The target is a DUF2171 domain-containing protein from Deinococcus.

Target sequence: MTYSDNDPHPDVQPGMEVVCSDSYVHGHVISTSGPYLQTTDPDGRAHHLPLSAVSHVDSQVHLNMTHQELINAL

Starting nanobody, numbered sequentially along the chain: QVQLVESGGGLVQAGGSLRLSCAASGSISNVYLMGWYRQAPGKERELVAAIVIKNGNTYYADSVKGRFTISRDNAKNTVYLQMNSLKPEDTAVYYCAALVRGRAGAYWGQGTQVTVSS

In silico complex, binder last:
């Protein structure tokens, strides 16, 4: 395990797609601010998610929760 | 498959105004958000303003609220950024972005330089 696995995700960038652990597409990153990322879903609703909700980042931002868990936490 | 063409950048004195334009073309039917980002040398690219295509909702960075206005021409698939009361700290390359349903990343324009002299 590398140090970056447990720290802020500096590779989260605006425009990246955000997906839940069950592969549900939440939306896209709009911006990052402190310990949070701001997202929008395709209906135009904005959300603030803690960076601790990010599991890992590749071409997409992967959350550590399912869509249901995300809805319950919002 | 989406092309974004920015225009309107330039050199302006502090307190002045500029209007940026971004025309979208190509496979634009699934574009759901368009917006402006900026990047100053040595800084991260940051949100300036965005507009949701479906309902017109807007989002602004705190640093530009009350000074900048994003708008969209319903007929042209073009978004505008009206930039008033410009400050030297607004100096950056401004990028147009489009978010598309089902696409992993945003489309980006090539950027337009805005330089605000004191």
């Amino acid at each position: 395990m590398t140090y970056s696995d447990n720290d802020p995700h500096p590779d989260v960038q605006p425009g990246m797609e955000v997906v839940c652990s069950d592969s549900y597409v939440h939306g896209h990153v709009i911006s990052t601010s402190g310990p949070y990322l701001q997202t929008t879903d395709p209906d135009g609703r904005a959300h603030h998610l803690p960076l601790s909700a990010v599991s890992h980042v590749d071409s997409q931002v992967h959350l550590n929760m399912t869509h249901q868990e995300l809805i319950n936490a919002l | 498959q989406v092309q974004l063409v920015e225009s309107g950048g330039g050199l302006v004195q502090a307190g002045g105004s500029l209007r940026l334009s971004c025309a979208a073309s190509g496979s634009i039917s699934n574009v759901y958000l368009m917006g402006w980002y900026r990047q100053a040398p040595g800084k991260e690219r940051e949100l300036v303003a965005a507009i949701v295509i479906k309902n017109g909702n807007t989002y602004y960075a705190d640093s530009v609220k009350g000074r900048f206005t994003i708008s969209r021409d319903n007929a042209k698939n073009t978004v505008y950024l009206q930039m008033n009361s410009l400050k030297p700290e607004d100096t950056a390359v401004y990028y147009c972005a489009a978010l598309v349903r089902g696409r992993a990343g945003a489309y980006w324009g090539q950027g337009t330089q805005v330089t605000v002299s004191s």

All structures and effects below are computed, not measured by experiment.

The first variant combines R101Y and A106V in CDR3, where R101 rests against target P42 and A106 makes a backbone hydrogen bond with target G15. With these changes, the modelled complex seems more loosely bound. No reliable pose emerges, so neither change can be singled out.

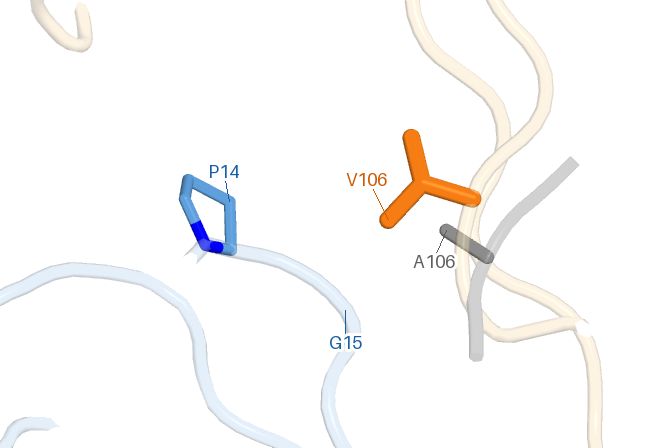
A106V near target P14 and G15, with the old side chain gray, the new one orange and target residues blue. The close-ups each come from a single predicted structure, whose polar contacts are dashed; the text follows the consensus of the predictions, so the two can differ.

L99V and V100P also alter CDR3. L99 lies against target H28, which V100 only grazes. This variant's affinity is estimated to be lower than the parent's, and its placement is uncertain. Valine may not reach as far as leucine, or proline may distort the loop.

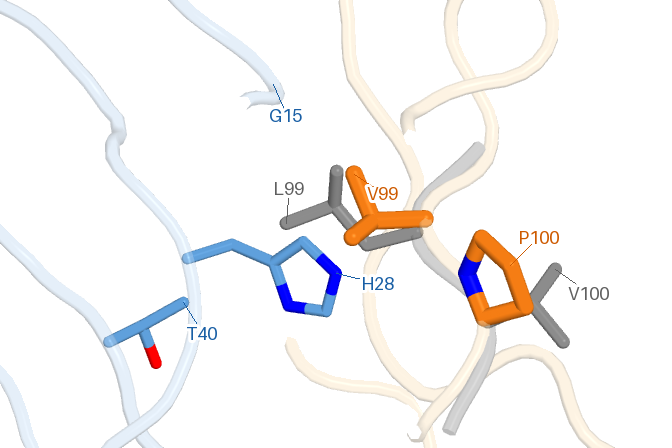
L99V and V100P overlaid on the parent's pose, with target G15, H28 and T40.

Next come N57T in CDR2 and R103H and A104S in CDR3. N57 brushes target G44, while R103 and A104 use their backbones to hydrogen-bond with target H28 and E17, respectively. The combination appears beneficial to predicted binding and becomes the parent. H103 keeps the bond to H28, S104 sits against E17, and T57 has no consistent partner. A small polar serine plausibly suits that acidic neighbor, but the credit can't be divided.

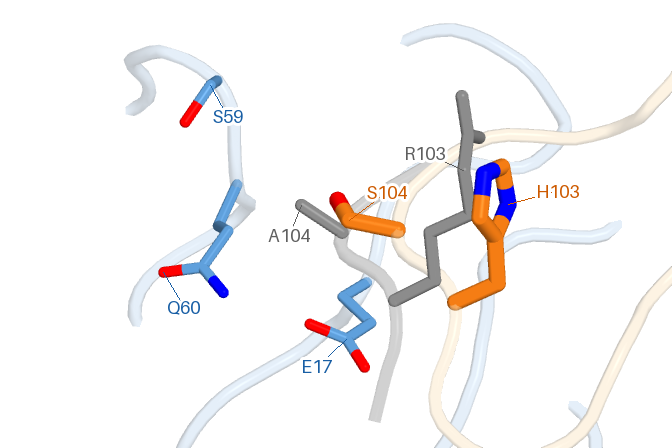
A104S and R103H, with target E17, S59 and Q60.

V52G and Y59K in CDR2 arrive with L99N. V52 touches target G44, Y59 hydrogen-bonds to that glycine's backbone and leans on target A46, and L99 meets target H28. Predicted binding is sharply down versus the parent, with no dependable pose. Each change strips away nonpolar surface, which probably weakens packing.

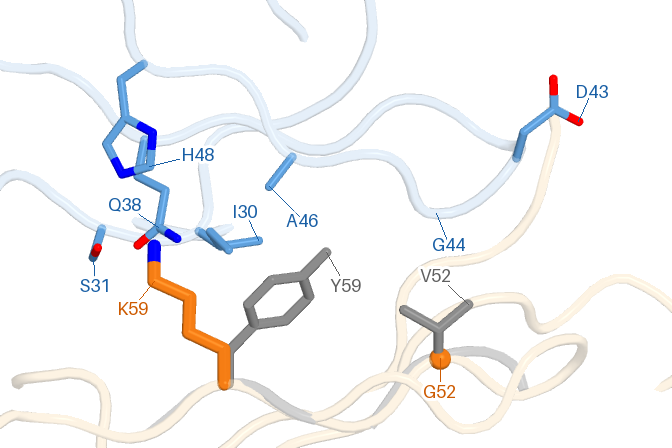
Y59K and V52G overlaid on the parent's pose, near target I30, G44 and A46.

Y32E and L33F change CDR1, alongside G105A in CDR3. Y32 hydrogen-bonds to target H28 and lies against it and target T40, D41 and P42. L33 also touches T40, and G105 pairs its backbone with target G15. The model suggests this variant may well bind far less tightly than the parent, and cannot place it with confidence. Replacing a ring with a negative charge beside target D41 is one suspect, though crowding at 33 or 105 is also possible.

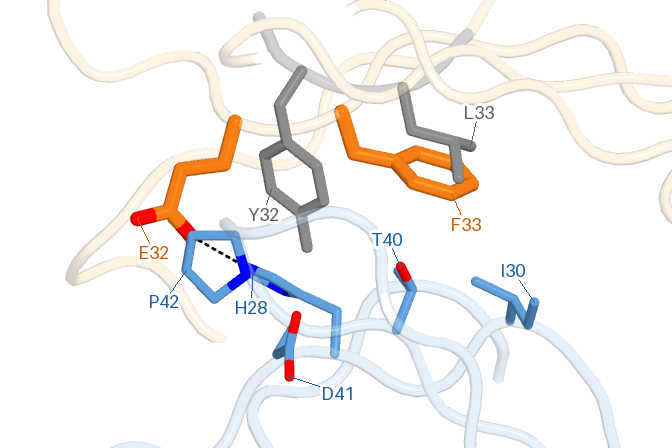
Y32E and L33F, with target H28, T40, D41 and P42.

S104K and A106T replace a serine resting on target E17 and an alanine just reaching target G15. In this model, the pair appears to leave the binder much worse at binding. The pose is unreliable, so there is no evidence that lysine pairs with E17. This stretch may simply lack room for larger side chains.

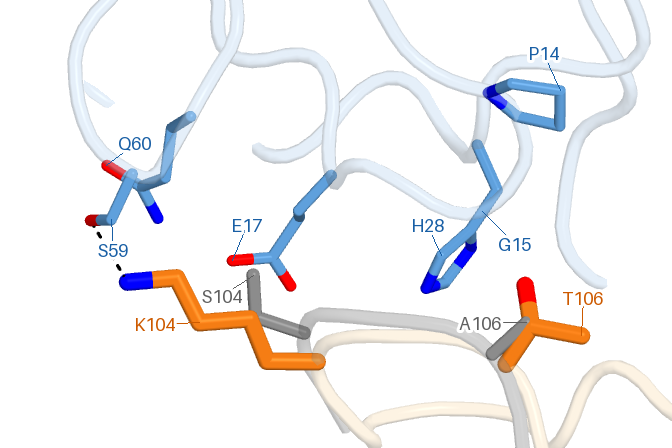
S104K and A106T, with target P14, G15, E17 and S59.

L33A shortens the CDR1 leucine that touches target T40. With L33A, the predicted complex seems more tightly bound, and the change is carried forward. A33 makes no lasting contact, and Y32 stops resting on T40. However, binder Y59 now hydrogen-bonds to T40 and reaches target I30, while binder N55 bonds to the backbone of target D43. Removing bulk probably lets CDR2 settle closer.

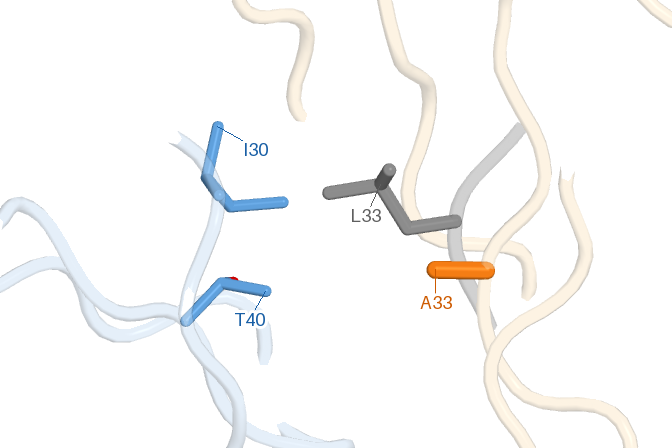
L33A, with target I30 and T40.

V52Y and G105T enlarge a valine against target G44 and a glycine skimming target G15. The variant's affinity is estimated to be far lower than the parent's, and no convincing pose is found. Both sites face target glycines, where chains can approach closely, so added bulk may hold the partners apart.

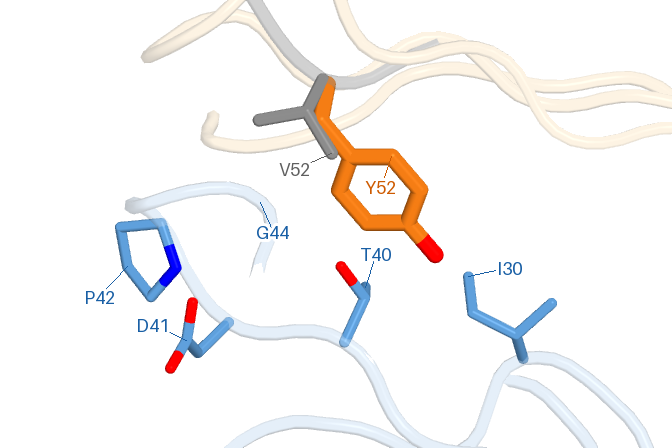
V52Y overlaid on the parent's pose, near target T40, P42 and G44.

Y32V replaces the tyrosine that hydrogen-bonds to target H28 and covers it along with target D41 and P42. The change appears detrimental to predicted binding. Valine only grazes H28 and P42, and binder L99 loses its hold on H28 too. New hydrogen bonds from binder V100 and S104 don't make up the difference, suggesting that this patch needs a broad side chain.

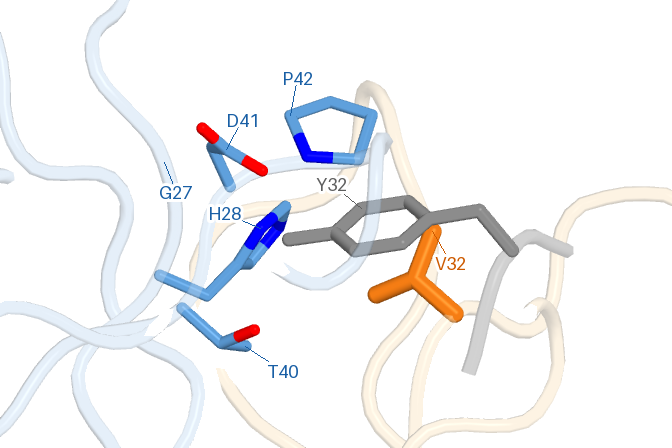
Y32V, with target H28, D41 and P42.

G102K puts lysine at a CDR3 position that only brushes target E17. Computed binding is about flat versus the parent, which stays in place. K102 remains just as peripheral and forms no salt bridge. Being near an opposite charge is apparently not enough.

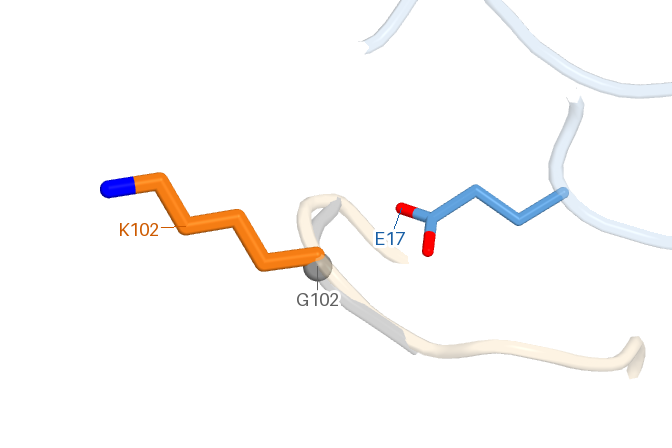
G102K beside target E17.

L99I and V100A change a leucine lying against target G15 and H28 and a valine at the edge of H28. By prediction, this variant may well bind more tightly than the parent, and it takes over. I99 keeps leucine's contacts, and the backbone of A100 hydrogen-bonds to H28. Binder S104 trades its backbone pairing with target E17 for side-chain bonds to the backbones of target E17 and S59, while binder A106 loses its bond to G15. The pair may help CDR3 seat itself better.

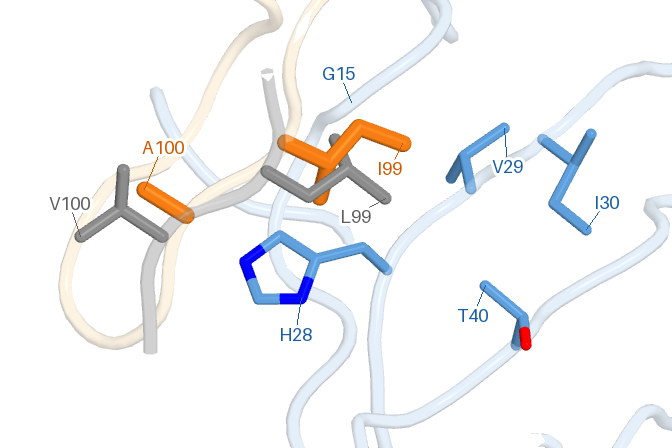
L99I and V100A, with target G15, H28 and I30.

Y32Q changes the tyrosine that now hydrogen-bonds to target H28 and the backbone of target T40, while still covering target H28, D41 and P42. In this model, Y32Q appears to leave the binder far worse at binding, without a trustworthy pose. Glutamine can also form hydrogen bonds, so the flat ring is probably what is missed.

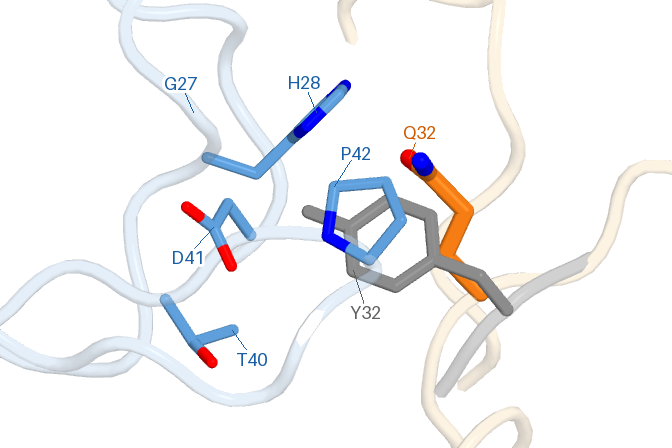
Y32Q overlaid on the parent's pose, with target H28, T40, D41 and P42.

Y32V now accompanies H103R and S104A, which restore the starting residues. Y32 covers the same target patch, the H103 backbone bonds to target H28, and S104 bonds to target E17 and S59. With these changes, the modelled complex seems much more loosely bound. The new residues make only glancing contacts, and binder Y59 loses its bonds to target T40 and G44, although binder K54 and N55 gain contacts. Y32V was already unfavorable alone, and losing the serine hydroxyl may add to the cost.

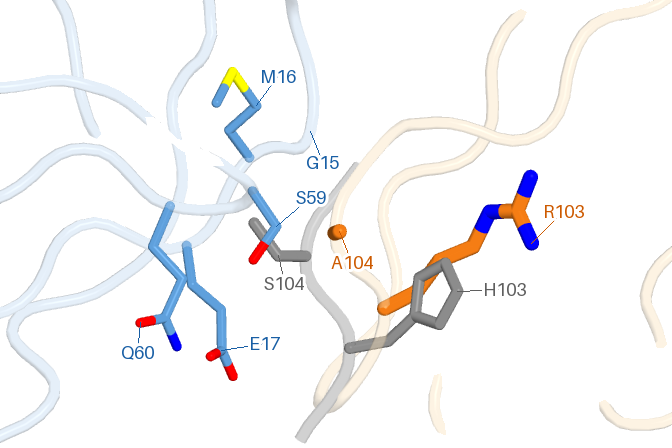
S104A and H103R, with target G15, E17 and S59.

V52F and Y59W enlarge CDR2. V52 touches target G44, while Y59 lies against target I30, T40 and A46 and hydrogen-bonds to T40 and G44. The variant's affinity is estimated to be far below the parent's. F52 reaches both T40 and G44, but W59 gives up all of tyrosine's contacts and rests on target Q38 instead. The larger rings may be competing for the same space.

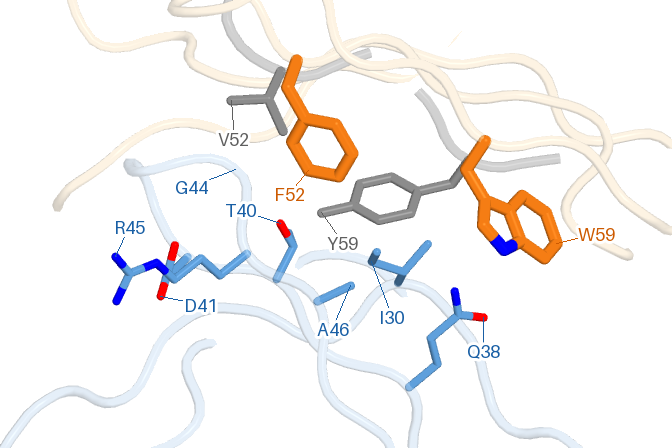
Y59W and V52F, with target I30, Q38, T40, G44 and A46.

Y32F and Y59F remove the hydroxyls through which Y32 bonds to target H28 and T40, and Y59 to target T40 and G44. The pair appears beneficial to predicted binding and becomes the parent. F32 still covers target H28, D41 and P42, F59 adds Q38 to its contacts with target I30, T40 and A46, and binder V52 reaches T40. The hydroxyl bonds are gone, as are those from binder A100 and H103 to H28. Ring fit seems to matter more here, perhaps because burying a hydroxyl costs its bonds to water.

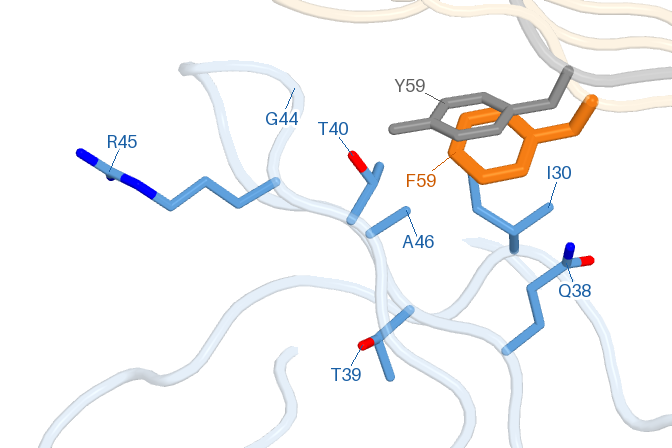
Y59F, with target I30, Q38, T40 and A46.

A106L enlarges the CDR3 alanine whose backbone now pairs with target P14. Predicted binding is steeply down versus the parent, and the pose becomes uncertain. Like valine and threonine earlier, leucine may be too bulky to let the backbones meet, and here the change is isolated.

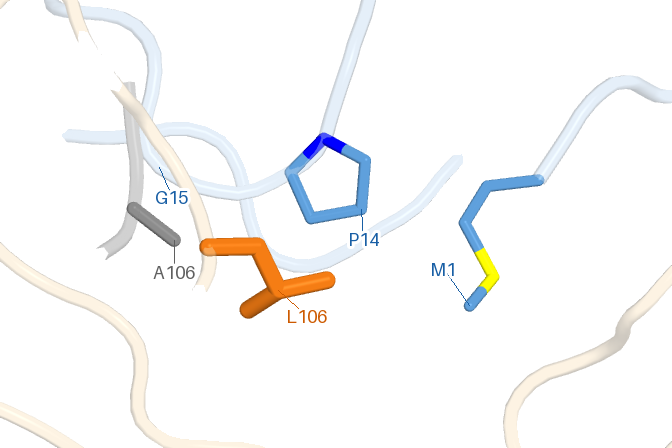
A106L, with target M1, P14 and G15.

G102P, G105V and A106E all fall in CDR3. G102 skims target E17, while G105 and A106 pair their backbones with target G15 and P14, respectively. In the model, this variant may well bind far less tightly than the parent, and it has no reliable placement. Stiffening the loop and enlarging its small residues probably disrupts that pairing.

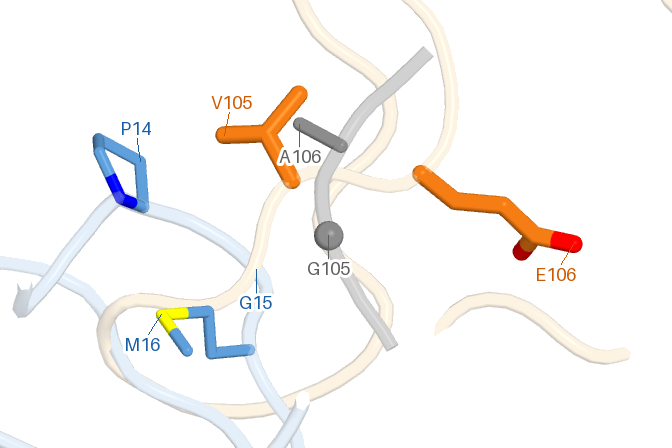
G105V and A106E overlaid on the parent's pose, with target P14, G15 and M16.

The best design overall carries Y32F, L33A, N57T, Y59F, L99I, V100A, R103H and A104S. It has a confidently modelled interface and is predicted to bind far better than the starting nanobody.

Final sequence: QVQLVESGGGLVQAGGSLRLSCAASGSISNVFAMGWYRQAPGKERELVAAIVIKNGTTFYADSVKGRFTISRDNAKNTVYLQMNSLKPEDTAVYYCAAIARGHSGAYWGQGTQVTVSS

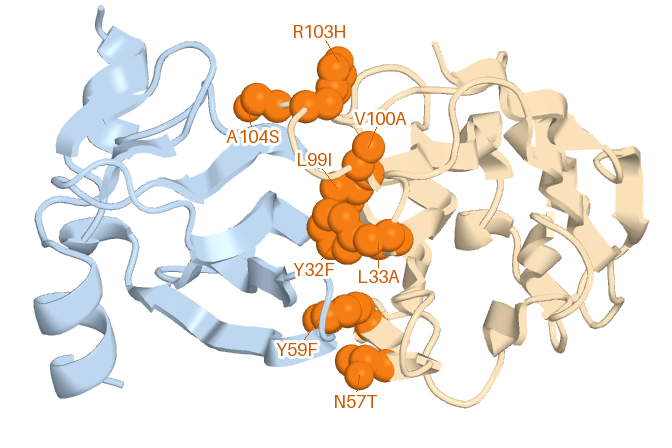
The final complex, with the target pale blue, the binder pale orange and side chains that differ from the start as orange spheres.

For this target, the predictions favor aromatic rings at binder 32, over target H28, D41 and P42, and at binder 59, over target I30, Q38, T40 and A46. Phenylalanine at both does best. They also favor alanine at 33, valine at 52 against target T40 and G44, and leucine-sized nonpolar bulk at 99 against target G15 and H28. The best model uses binder S104 to hydrogen-bond with target E17 and S59, and tiny G105 and A106 to pair with the target backbone.

Further support comes from positions never varied. Binder K54 and N55 engage target D43, and framework Y37, L47 and W108 cover target P14, I30 and S31.

The predictions argue most directly against losing the ring at 32 or enlarging 106. Bulk at 52 or 105, and lysine or tryptophan at 59, also look unfavorable, though these were only tried alongside other changes.